Q: What is the target, and where does the binder sit?

A: It is a BrnT family toxin from Verrucomicrobiota, possibly a single domain. A nanobody is modelled against several strands, their neighbouring loops and a helix. Structures and outcomes here are all computer predictions, with nothing measured in a lab.

Q: The target sequence is: MEFDWINSPAGLGDLTPREVEETFEDPFSIRLLPELDDSSDARYFILGRAVSGKLLFTVFWTDGKRYRIIQSRVMTEAEAGFYERKNAELNN

The starting nanobody is: QVQLVETGGGLVQPGGSLRLSCTASGFTFSIFFMTWYRQAPGKQRELVAVITSDGNITNYTDSVRGRFTISRDNTKNMVYLQMNSLKPEDTAVYYCNVFGRESWGQGTQVTVSS

Computed backbone of the complex, before any changes:
């Protein structure tokens, strides 16, 4: 998994590139695709937990091998609730 | 356009086996966690199994653990569910989906009956 930080998000605040990359290693991450297919810009979303415990929402592009991060931020309450609810479906 | 097409369902006797297949197209399949859900008549749809994008981590609901195996082939954009030791309680429509996605295909019917 290779990351391309060409367009580092302005206003990322205290988030680091490594924290964002960590969310892709989260085995409970939720990777979402847009319902619209009217764009050649394949923007995907990931809800994931960094090692620190931060819950991040990230917009990215990928060809399956390389990843370009477009935007990343802390999840909203609604996003965090969705993340936790979906992961509770299979928790053992 | 995202398409997920389930096949391989059918009628089988208790103790039998079936292998379900899911063909994916219209998105970068290899980066998504994939799931199987099932819905029995009069019941809510339930998550059955999940597999990570590289296929190295799997998890299952307790009622199927040890009997069902989820797998994937990223070169063919396929997800599979091997179902062994089938029970009447496994009777349902089975759906393939991306983990977290709430849009559903037609599914494939599995009926376990003597």
């Amino acid at each position: 998994m290779e990351f391309d930080w060409i367009n580092s998000p302005a206003g990322l605040g205290d988030l680091t590139p490594r924290e964002v990359e960590e969310t892709f290693e989260d085995p409970f991450s939720i990777r979402l695709l847009p319902e619209l297919d009217d764009s050649s810009d394949a923007r995907y979303f990931i809800l994931g937990r960094a090692v620190s415990g931060k819950l991040l929402f990230t917009v990215f592009w990928t060809d399956g091998k390389r990843y370009r991060i477009i935007q990343s931020r802390v999840m909203t309450e609604a996003e965090a609730g969705f993340y936790e609810r979906k992961n509770a479906e299979l928790n053992n | 356009q995202v398409q997920l097409v389930e096949t391989g369902g059918g009628l089988v006797q208790p103790g039998g086996s079936l292998r379900l297949s899911c063909t994916a197209s219209g998105f970068t399949f290899s980066i998504f966690f994939m799931t199987w859900y099932r819905q029995a008549p009069g019941k809510q749809r339930e998550l059955v199994a999940v597999i990570t994008s590289d296929g190295n981590i799997t998890n299952y609901t307790d009622s199927v653990r040890g009997r069902f195996t989820i797998s994937r082939d990223n070169t063919k954009n396929m997800v599979y569910l091997q179902m062994n030791s089938l029970k009447p309680e496994d009777t349902a429509v089975y759906y393939c989906n991306v983990f977290g996605r709430e849009s559903w295909g037609q599914g494939t019917q599995v009926t376990v009956s003597s």

Numbering is sequential along each chain, and each step mutates the parent, the best design so far. Binder Ile31, in CDR1, packs against target Tyr44, Phe60, Thr62 and Gly64, and its backbone hydrogen-bonds to target Arg31. Should I prioritize Ile31Arg?

A: No, predicted binding falls sharply, so the parent stays. No reliable pose emerges. A long, charged side chain probably suits this partly aromatic patch poorly.

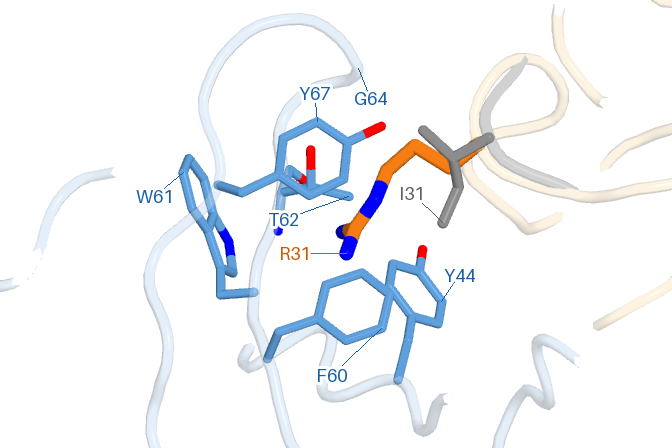
Ile31Arg overlaid on the parent's pose near target Tyr44, Phe60 and Thr62, with the old side chain gray, the new one orange and target residues blue. These views use one predicted model apiece and draw its polar contacts as dashes; the text goes by what most predictions agree on, which may be fewer bonds.

Q: Binder Phe99, in CDR3, lies against target Ile30 and Lys86. Is Phe99Leu likely to gain or lose affinity?

A: It is predicted to lose affinity and is dropped. Leucine keeps target Ile30 but trades Lys86 for Leu90. An aromatic ring may better span the gap between strand and helix.

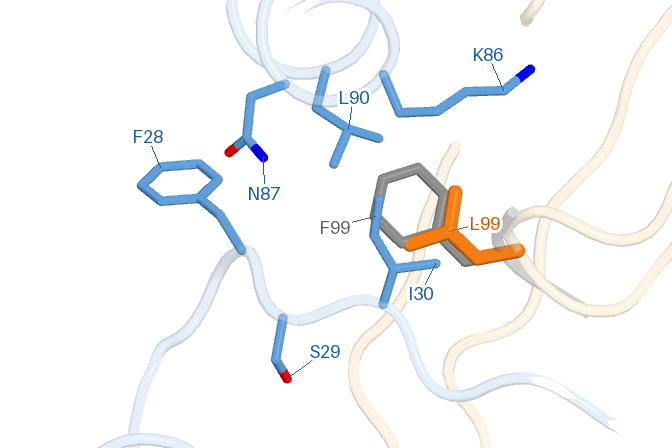
Phe99Leu with target Ile30, Lys86 and Leu90.

Q: Binder Arg101, in CDR3, only grazes target Leu33. Would Arg101Thr help or hurt?

A: It hurts badly in the prediction and is discarded. The model finds no dependable pose, which the loss of so faint a contact does not explain.

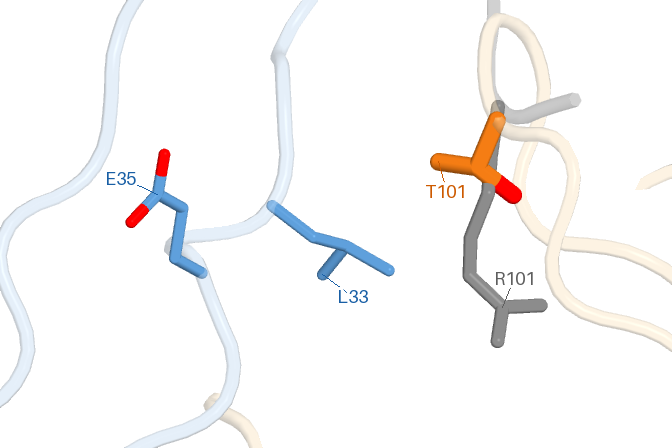
Arg101Thr with target Leu33 and Glu35.

Q: Binder Phe32, in CDR1, rests against target Arg31, Leu32, Leu33 and Tyr44. Is binding diminished with Phe32Pro?

A: Yes, predicted binding is greatly diminished, and Phe32 stays. The placement becomes uncertain. Proline removes a large hydrophobic ring and may also distort the loop.

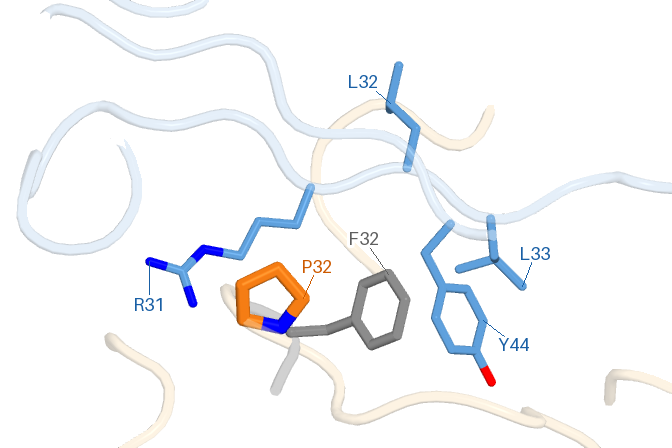
Phe32Pro overlaid on the parent's pose near target Arg31, Leu32, Leu33 and Tyr44.

Q: Binder Ser30, in CDR1, brushes target Gly64. Does binding drop with Ser30Thr?

A: No, it holds about steady in the model, and the parent is kept. Threonine makes the same faint contact, so its extra methyl apparently adds little.

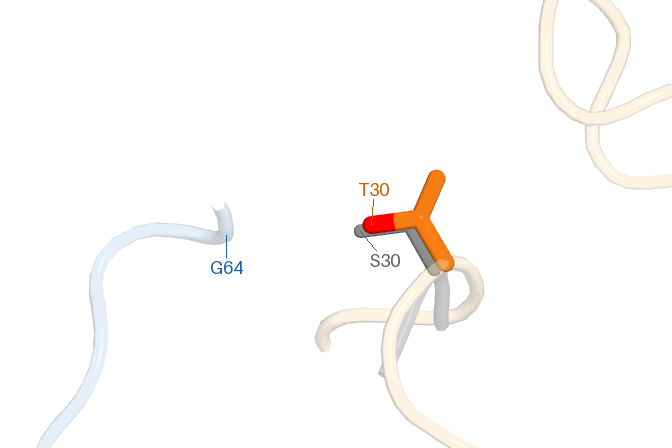
Ser30Thr beside target Gly64.

Q: Does Ser30Arg, at that same position near target Gly64, improve affinity?

A: Yes, predicted affinity improves, and this becomes the parent. Arginine packs against target Gly64 and hydrogen-bonds to its backbone. Its length probably lets it engage a loop that serine and threonine scarcely reach.

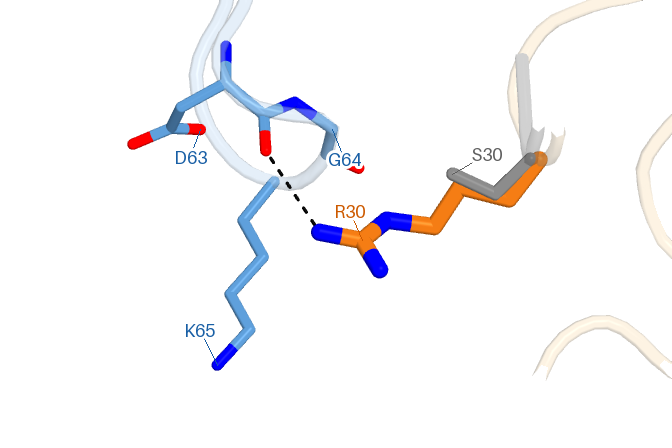
Ser30Arg with target Asp63, Gly64 and Lys65.

Q: Binder Phe32 covers target Arg31 through Leu33, plus Tyr44. Should I prioritize Phe32Ala?

A: No, expected binding falls steeply, so it is not kept. Alanine makes no lasting contact, and hydrogen bonds vanish from binder Arg30 to target Gly64 and from binder Tyr37 to target Lys86. Together with proline, this suggests the ring anchors the wider interface.

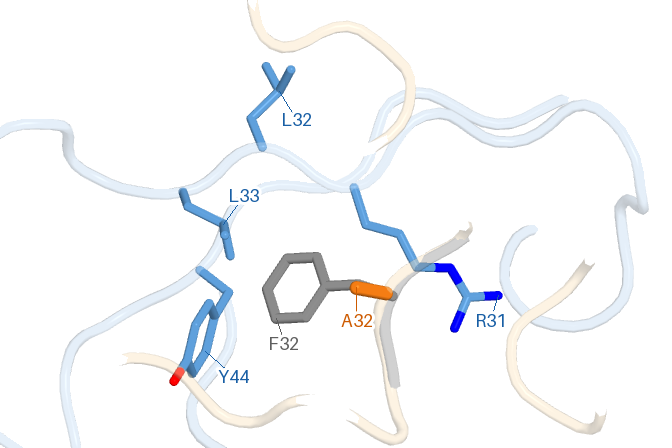
Phe32Ala with target Arg31, Leu32, Leu33 and Tyr44.

Q: Binder Gly100, in CDR3, lightly touches target Ile30, Leu32, Phe82 and Lys86. Is Gly100Ala likely to gain or lose affinity?

A: It is predicted to lose affinity, so glycine remains. Alanine packs against target Phe82 and Lys86, but binder Phe33 loses target Pro27 and Arg31, and binder Ile31 loses target Tyr67. Even a methyl here may push CDR1 out of position.

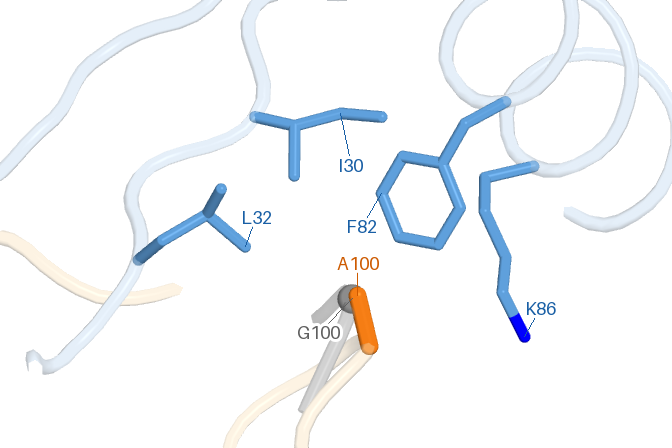
Gly100Ala with target Ile30, Leu32, Phe82 and Lys86.

Q: Binder Ser53, in CDR2, just reaches target Arg31. Would Ser53Asn help or hurt?

A: It helps in the prediction and joins Ser30Arg in the parent. Asparagine still only skims target Arg31, while binder Phe33 gains target Ser29 and binder Ile31 loses target Tyr67. The benefit may be indirect, but the contacts leave it unclear.

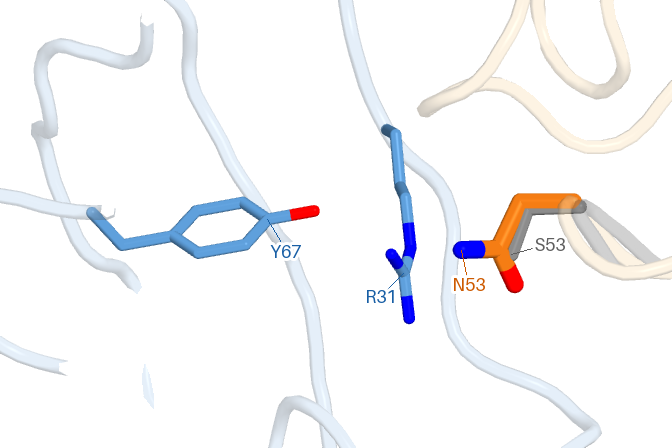
Ser53Asn with target Arg31 and Tyr67.

Q: Binder Thr28, in CDR1, packs against target Tyr44 and hydrogen-bonds to it through both backbone and side chain. Is binding diminished with Thr28Leu?

A: No, predicted binding is enhanced, and the mutation is carried forward. Leucine gives up those bonds and only brushes target Tyr44, Thr62, Asp63 and Gly64. These contacts offer no clear explanation for the gain.

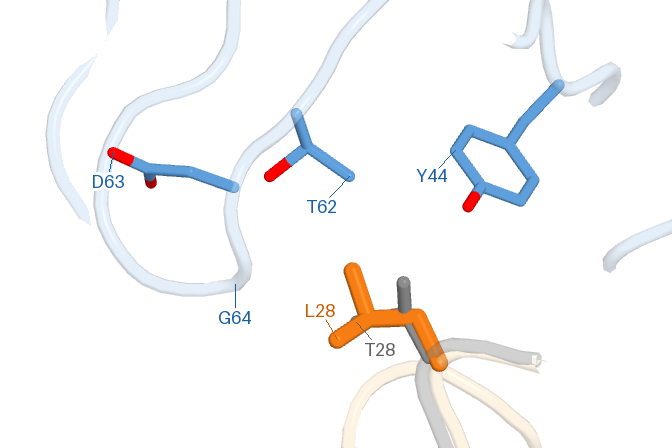
Thr28Leu with target Tyr44, Thr62, Asp63 and Gly64.

Q: Binder Leu28 now skims target Tyr44 and Thr62 through Gly64. Does binding drop with Leu28Ala?

A: Yes, it drops in the model, so leucine stays. Alanine retains only a faint contact with target Tyr44. Leucine's longer reach may matter, even though its contacts are light.

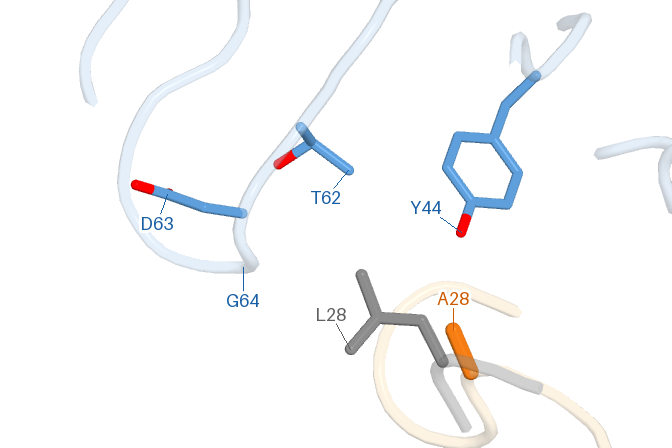
Leu28Ala with target Tyr44, Thr62, Asp63 and Gly64.

Q: Binder Phe33, in CDR1, lies against target Pro27, Ser29 and Arg31. Does Phe33Gln improve affinity?

A: No, predicted affinity drops, and the parent stands. Glutamine hydrogen-bonds to target Ser29 and the Pro27 backbone, but the packing is lost. Those bonds apparently cannot replace a broad ring.

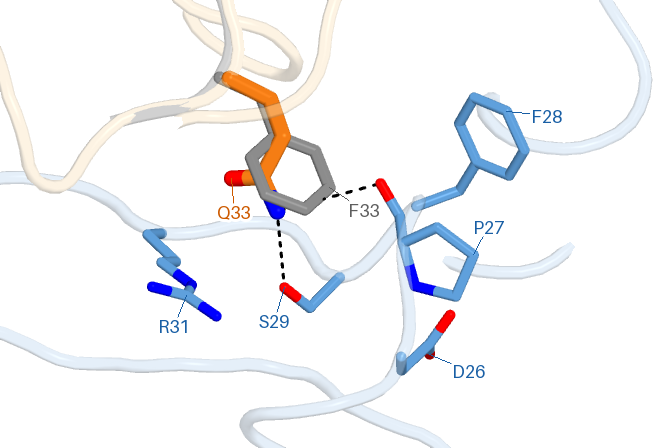
Phe33Gln with target Pro27, Ser29 and Arg31.

Q: Binder Thr52, in CDR2, makes slight contact with target Pro27. Should I prioritize Thr52Glu?

A: No, predicted binding falls, so threonine is retained. Glutamate packs against target Pro27 but finds no salt bridge. Placing an unpaired charge against proline may cost more than the contact earns.

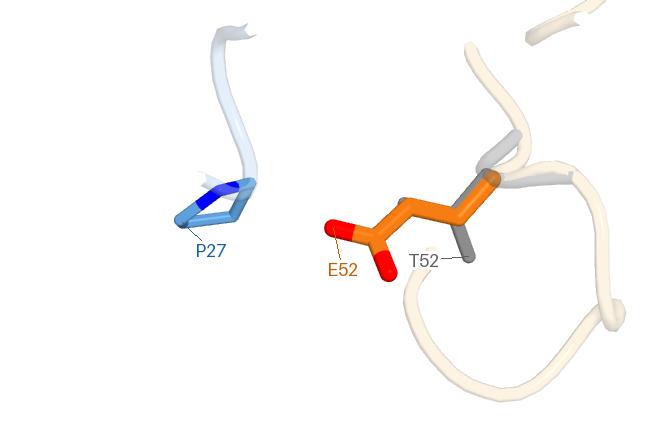
Thr52Glu beside target Pro27.

Q: Binder Phe99 still bridges target Ile30 and Lys86. Is Phe99Tyr likely to gain or lose affinity?

A: Likely neither; predicted affinity holds, and the parent is unchanged. Tyrosine keeps both contacts, adds target Ser29, and hydrogen-bonds to target Asn87 and the Lys86 backbone. Binder Thr61 also gains a bond to the backbone of target Asn92. The shared ring seems to be what counts, with the new bonds perhaps only replacing bonds to water.

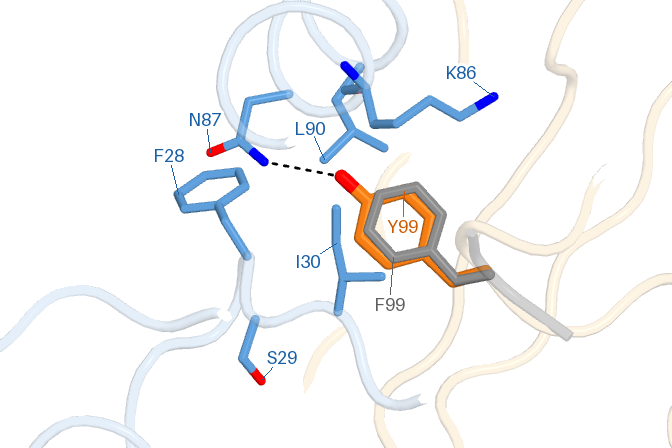
Phe99Tyr with target Ser29, Ile30, Lys86 and Asn87.

Q: Binder Ile31 now packs against target Tyr44, Phe60 and Thr62, with its backbone bonded to target Arg31. Would Ile31Leu help or hurt?

A: It is predicted to hurt and is set aside. Leucine keeps the backbone bond and the packing with target Tyr44 and Phe60, but swaps Thr62 for Tyr67. The patch appears to select for isoleucine's shape as well as its hydrophobicity.

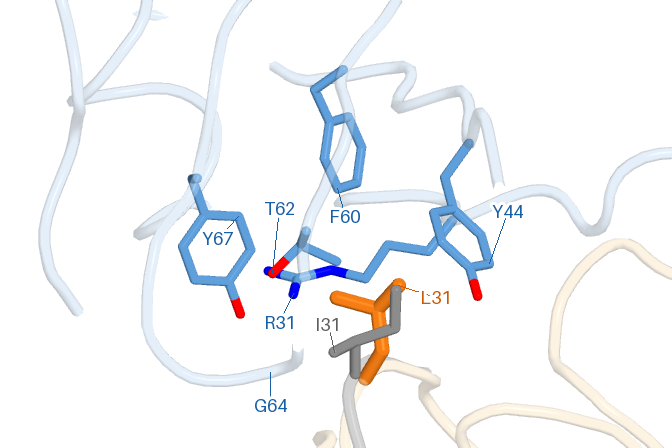
Ile31Leu with target Arg31, Tyr44, Phe60, Thr62 and Tyr67.

Q: Binder Phe33 still rests on target Pro27, Ser29 and Arg31. Is binding diminished with Phe33Val?

A: Yes, predicted binding is diminished, so Phe33 stays. Valine only grazes target Pro27, Phe28 and Ser29. Binder Val50, Thr52 and Ile57 gain packing with target Phe28, but binder Ile31 loses target Thr62, and binder Glu102 loses its salt bridge to target Lys86. As with glutamine, losing the ring's broad surface is the likely cost.

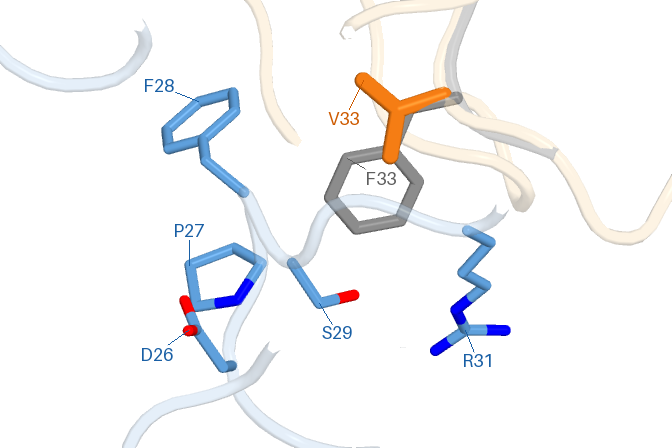
Phe33Val with target Pro27, Phe28, Ser29 and Arg31.

Q: Which design comes out best?

A: The one carrying Thr28Leu, Ser30Arg and Ser53Asn. It has a confidently modelled interface and is predicted to bind far better than the start.

Its sequence is: QVQLVETGGGLVQPGGSLRLSCTASGFLFRIFFMTWYRQAPGKQRELVAVITNDGNITNYTDSVRGRFTISRDNTKNMVYLQMNSLKPEDTAVYYCNVFGRESWGQGTQVTVSS

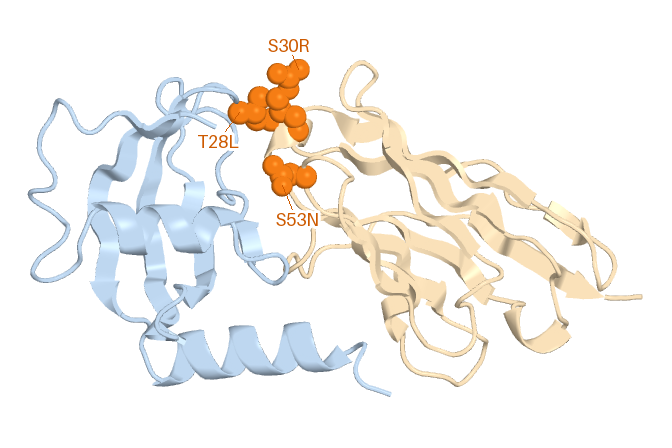
The final complex, with the target pale blue, the binder pale orange and side chains that differ from the start as orange spheres.

Q: What does this target want from a binder?

A: The predictions favor a hydrophobic core in CDR1: binder Ile31 against target Tyr44, Phe60 and Thr62, Phe32 across target Arg31 to Leu33, and Phe33 over target Pro27, Ser29 and Arg31. In CDR3, they favor phenylalanine or tyrosine at 99, between target Ile30 and Lys86, followed by Gly100 and Arg101.

Around that core, they prefer leucine at binder position 28, a long arginine at 30 reaching target Gly64, and asparagine at 53. Binder Tyr37, Leu47 and Glu102 meet the target's helix region around Lys86 to Leu90, though no step tests them.

The predictions argue against removing the rings at binder positions 32, 33 and 99, enlarging Gly100, shortening Arg101 to threonine, or placing arginine at 31 or glutamate at 52. Extra hydrogen bonds alone are no guarantee of better predicted binding.